A binder for this site on the bacterial small ribosomal subunit protein bS16 faces a mixed chemical problem. The surface is built from helices and loops, with leucine, alanine and tryptophan lying among lysines and arginine. Covering the greasy side chains can be favorable, but burying a charged neighbor without a partner is costly. Here a nanobody was edited one residue at a time, and each design was compared with the best so far, called the parent.

The target sequence: MAVKMRLRRMGAKKRPYYRIVVADSRTPRDGRFIEAIGQYNPIDKPASVRLKEERVFHWLKQGVQLTDTVNSLFRKIGLLGKWLALKKGADVSGMEISNTIPERRRKKKRKGKGAKETEPKETKGTEPKTE

The starting nanobody: EVQLQASGGGFVQPGGSLRLSCAASGATFSDYLMGWFRQAPGKEREFVSAINGVNPSLHYYADSVKGRFTISRDNSKNTVYLQMNSLRAEDTATYYCAWIKLLNTLNYEEYWGQGTQVTVSS

All structures and binding outcomes here came from a prediction model, and none was measured in an experiment. Residues are numbered sequentially along each chain, without an antibody numbering scheme.

In the starting model, the nanobody's L33, I100, L102 and Y108 gathered around the target's L84. CDR2 lay against target residues R75, K76 and I77, the tip of CDR3 reached the target loop around V64, and framework aromatics touched the target's K88, A90 and M95.

The first edit, N55S in CDR2, left predicted affinity about the same. The asparagine had hydrogen-bonded to the backbone of the target's K76 and rested against its P102, whereas the shorter serine only grazed K76 in a shifted pose. Those contacts apparently mattered little, and the starting design remained the parent.

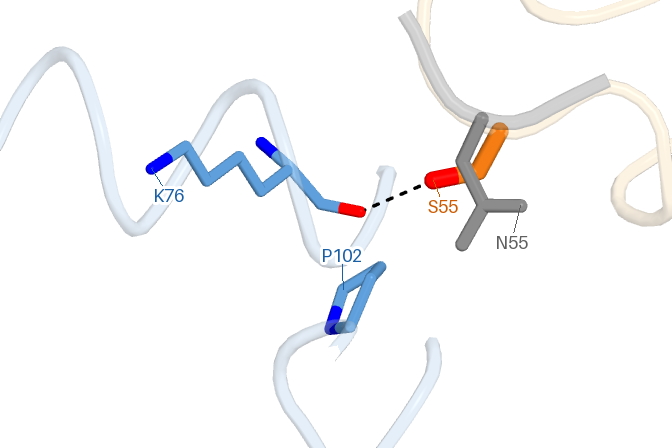
N55S beside target residues K76 and P102, with the old side chain in gray, the new one in orange and the target's residues in blue. The close-ups each come from a single predicted structure, whose polar contacts are dashed; the text counts only contacts that most of the models share.

E110D, in CDR3, was predicted to be harmless but no improvement. Aspartate is one carbon shorter than glutamate, yet it kept the salt bridge to the target's flexible K88. As the pose adjusted, the nanobody's Y60 met the target's K82 and Y108 gained a hydrogen bond to K88. Either acid seemed to serve, and the parent kept its glutamate.

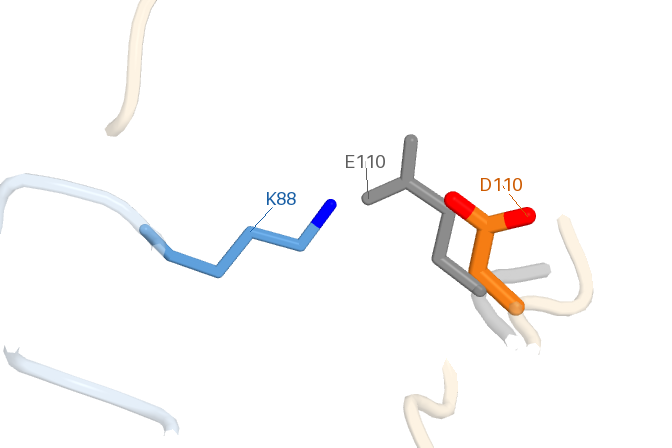
E110D with the target's K88.

With N52D in CDR2, predicted affinity rose. The residue itself made little contact: asparagine had brushed the target's R75 and G78, and aspartate brushed G81. The pose moved, however, bringing the nanobody's F47 onto target G89, L58 onto G78 and Y60 onto A85, while L33 lost touch with G81. A negative charge may suit this basic neighborhood, though no direct salt bridge appeared, so the benefit may have come from the new seating. This design became the parent.

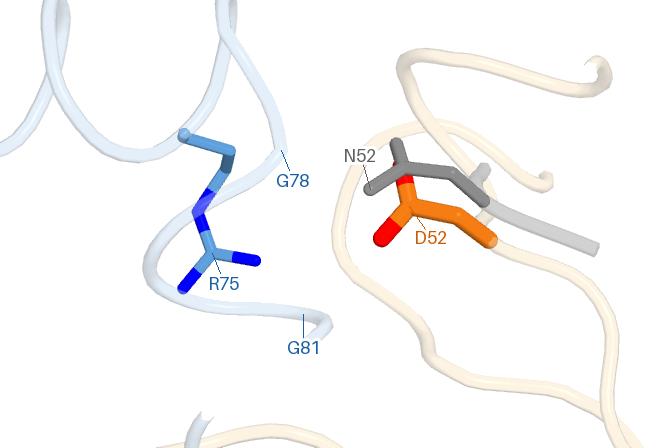
N52D with target residues R75, G78 and G81.

D52Y, at the same position, ranked lower. The tyrosine made more direct contact than the aspartate, lying against the target's G78 and hydrogen-bonding to the backbone of G78 and G81. Elsewhere, the nanobody's N55 reached target P102 and L58 traded G78 for I77, but framework residues F37 and F47 came away from K88 and G89. Lost charge or a ring that disturbed the framework's fit could have outweighed the new bonds. D52 stayed.

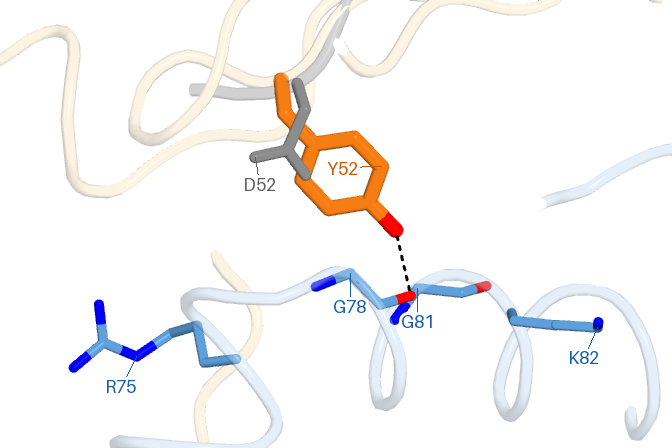
D52Y with target residues R75, G78, G81 and K82, the old binder laid onto the new pose.

V54A made no real difference to predicted binding. This CDR2 valine had leaned on the target's R75 and K76, and alanine reached only R75, while the nanobody's Y60 lost contact with target A90. The valine's extra carbons appeared dispensable, but removing them earned nothing and the edit was not kept.

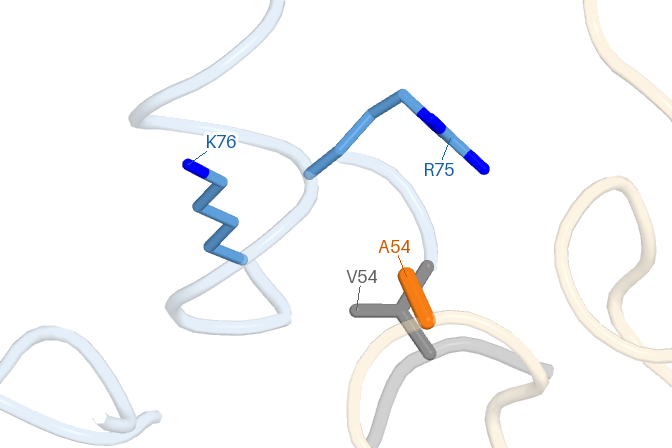
V54A next to the target's R75 and K76.

L33I, in CDR1, was expected to hurt badly. Leucine had sat against the target's L84 and A85, and with isoleucine the model could not place the nanobody with confidence, so there were no reliable new contacts to read. The two residues are isomers, but isoleucine branches right next to the backbone. A close fit against the target helix may leave no room for that shape. The parent was unchanged.

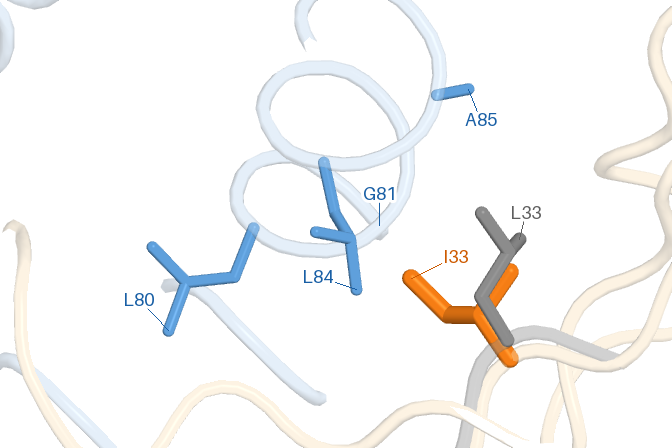
L33I with target residues L80, G81, L84 and A85, the variant laid onto the earlier design's pose.

After Y108G in CDR3, predicted affinity fell sharply. The tyrosine had covered the target's L84, K87 and K88 and hydrogen-bonded to K88, while the glycine design had no trustworthy pose. Tyrosine suits such a patch because its ring can lie on leucine and on the carbon stems of lysines while its hydroxyl meets a polar group. Glycine offers neither and may also have loosened the loop, so Y108 was retained.

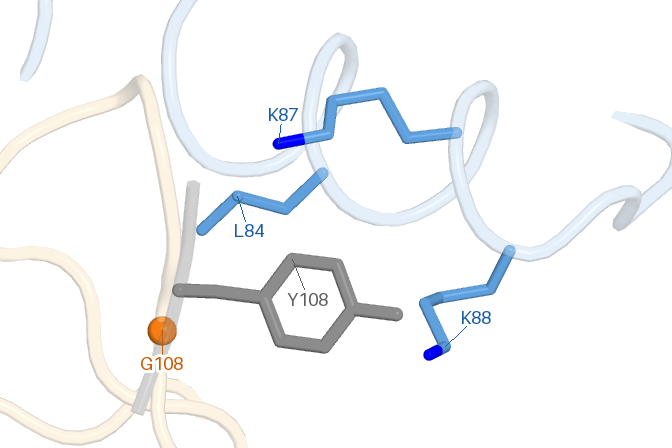
Y108G with the target's L84, K87 and K88.

L58S was predicted to be harmful. In the parent, this CDR2 leucine lay against the target's G78 and M95, but serine made only glancing contact with I77 and G78. The nanobody's F47 and Y60 also lost target G89 and A90, although its S30 gained a backbone hydrogen bond to R75. A small polar residue was probably a poor substitute beside methionine, and the leucine stayed.

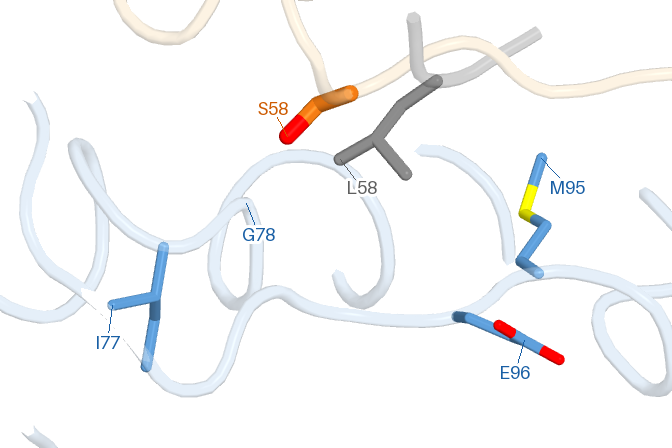
L58S among target residues I77, G78, M95 and E96.

L33M lowered predicted affinity. Methionine kept the target's L84 but exchanged A85 for G81, and the pose shifted. The nanobody's L58 gained target I77, and new hydrogen bonds linked Y60 to the backbone of G78 and the backbone of L106 to K87. Against that, F47 left G89 and Y60 left A85 and A90. Like isoleucine, methionine is hydrophobic, so leucine's advantage probably lay in its shape. The edit was dropped.

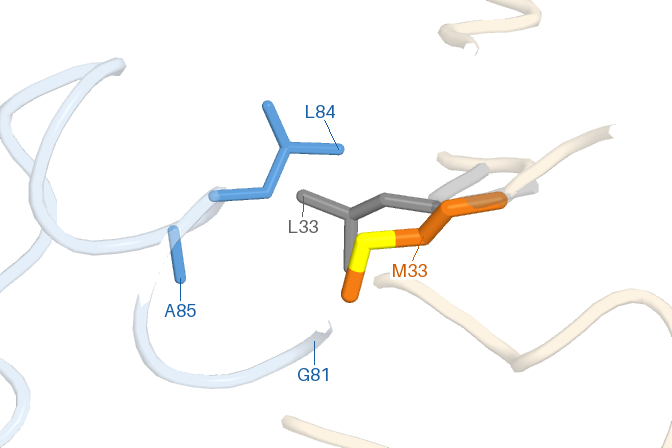
L33M with the target's G81, L84 and A85.

L106Y, near the tip of CDR3, was also expected to hurt. Leucine had touched the target's K61 and G63, and the larger tyrosine kept only G63. In the altered pose, the nanobody's L102 lost its contact with target W83, T105 lost its backbone hydrogen bond to the same residue, and Y60 lost A90. The ring seemed to add bulk without finding a useful surface, and it was not carried forward.

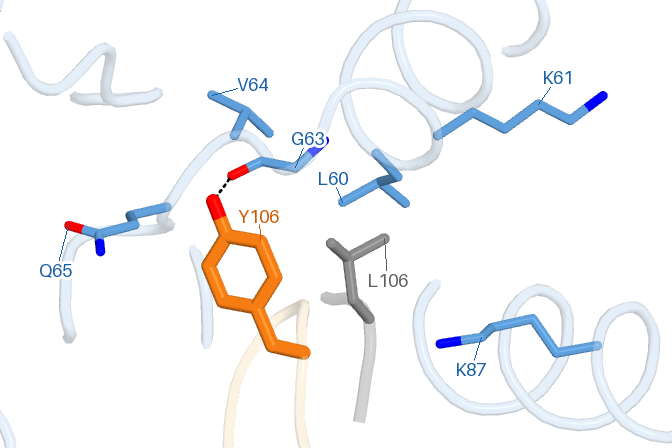
L106Y with target residues L60, K61, G63, V64, Q65 and K87.

V54E ranked level with the parent. Glutamate lay against the target's R75 and K76 much as valine had, and the salt bridge that appeared with R75 came from the nanobody's D52. An acid beside basic residues looks attractive, but exposed charge pairs compete with water and often yield little. With valine, alanine and glutamate all faring alike, the position looked tolerant, and V54 remained.

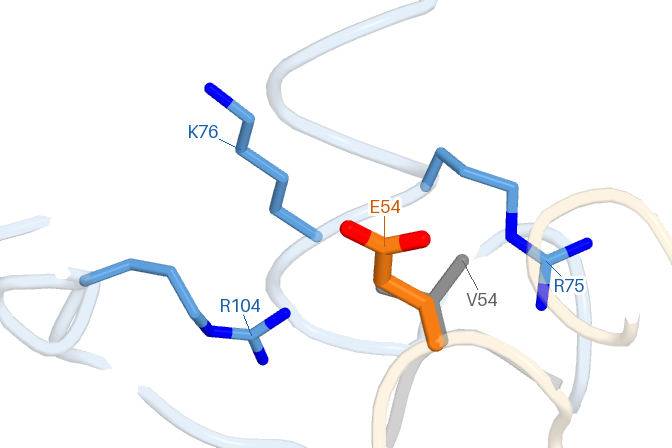
V54E with the target's R75, K76 and R104.

For I100V in CDR3, predicted affinity fell. Isoleucine had spanned the target's L84 and K88, while valine, one carbon smaller, reached only L84. The nanobody's Y108 also lost its hydrogen bond to K88 and Y60 lost A90, though S30 gained a backbone hydrogen bond to target R75. The extra carbon probably helped to fill the space around K88, and the parent kept I100.

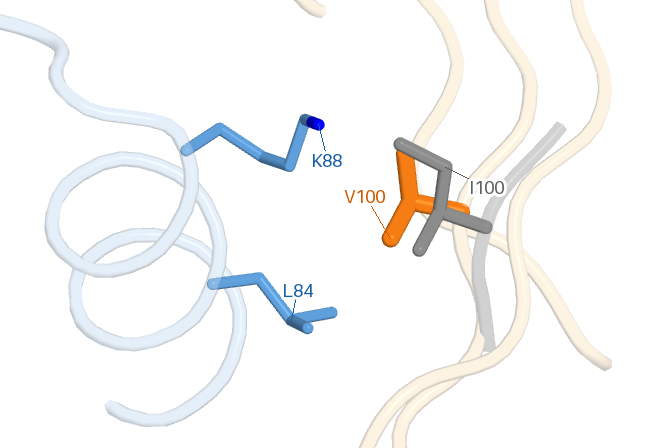
I100V with the target's L84 and K88.

L106G was predicted to be helpful. It gave up leucine's packing on the target's K61 and G63, leaving glycine just skimming G63, V64 and Q65. The pose shifted, and the nanobody's N104 now lay against target L66, formed a backbone-to-backbone hydrogen bond with it, and hydrogen-bonded to D68. That came at the expense of L102's contacts with target L80 and W83 and Y60's with A90. Taken with the tyrosine result, this suggested that bulk at position 106 hindered the loop, and that glycine's small size or flexibility let it settle. The design became the parent, carrying N52D+L106G.

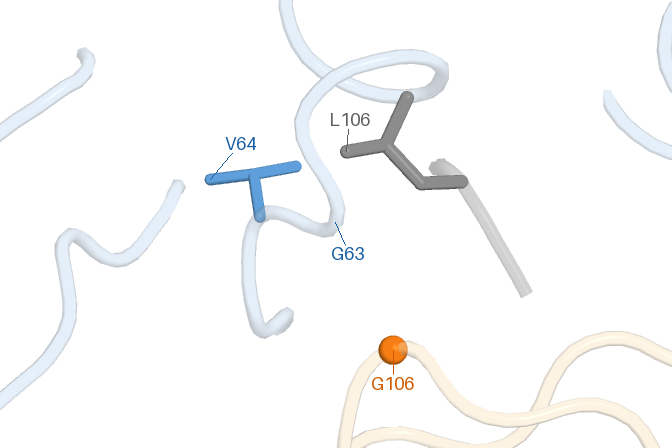
L106G with target residues G63 and V64, the old binder laid onto the new pose.

L33F ranked lower than this new parent. Phenylalanine touched the same target residues that leucine now did, G81, L84 and A85, but the nanobody moved. Its Y60 gained target G81 and lost V92, L102 regained L80, and F47 lost G89. The larger ring may have unsettled the framework's fit, once more pointing to a shape requirement at position 33. Leucine was kept.

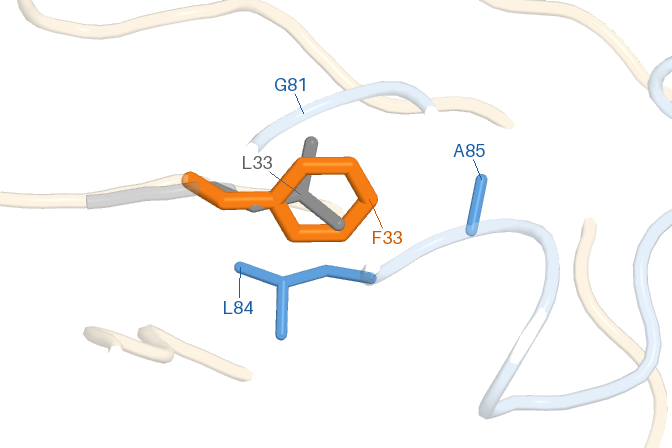
L33F against the target's G81, L84 and A85.

T105S, in CDR3, was expected to help. Serine keeps threonine's hydroxyl and drops its methyl group, and both residues only lightly touched the target's G63 and Q65. The pose shifted, but the contacts did not explain the gain. One possibility is that an unbranched residue beside the new glycine eased the turn of the loop. The edit was kept.

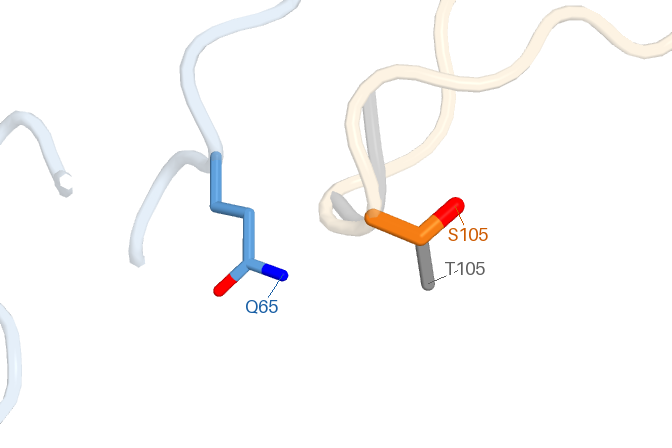
T105S near the target's Q65.

That design, N52D+T105S+L106G, was the best overall. It ranked far higher than the start, and its interface was predicted with confidence.

The final nanobody: EVQLQASGGGFVQPGGSLRLSCAASGATFSDYLMGWFRQAPGKEREFVSAIDGVNPSLHYYADSVKGRFTISRDNSKNTVYLQMNSLRAEDTATYYCAWIKLLNSGNYEEYWGQGTQVTVSS

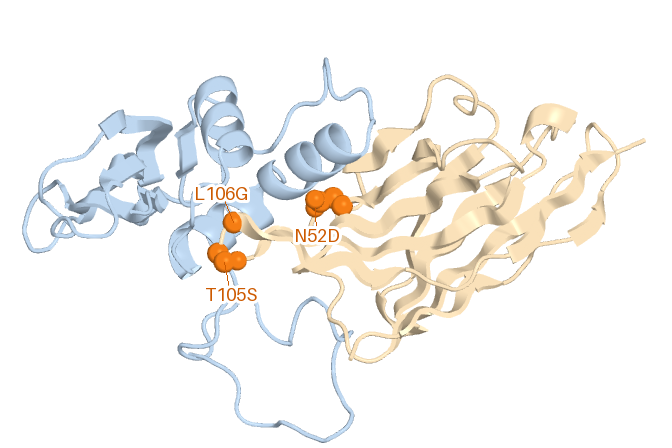
The whole final complex, with the target in pale blue, the binder in pale orange and the side chains that differ from the start as orange spheres.

The predictions favored a closely fitted hydrophobic core around the target's L84. On the nanobody, that meant leucine at 33, isoleucine at 100 and tyrosine at 108, whose ring in the final model also covered target K87 while the residue hydrogen-bonded to W83. Framework residues F37, F47 and Y60 extended the interface across target A85, K88, G89, A90, V92 and M95. They were never edited, but several lower-ranking designs lost some of their contacts.

Around that core, the predictions favored aspartate at nanobody position 52 and leucine over serine at 58. Either acid at 110 could pair with the target's K88, D31 paired with R75 in the final model, and positions 54 and 55 tolerated the changes tried. At the tip of CDR3, small residues were preferred, serine at 105 and glycine at 106, with neighboring N104 hydrogen-bonding to target L66, D68 and N71. The changes to avoid were reshaping L33, trimming L58, I100 or Y108, and placing a bulky ring at 52 or 106.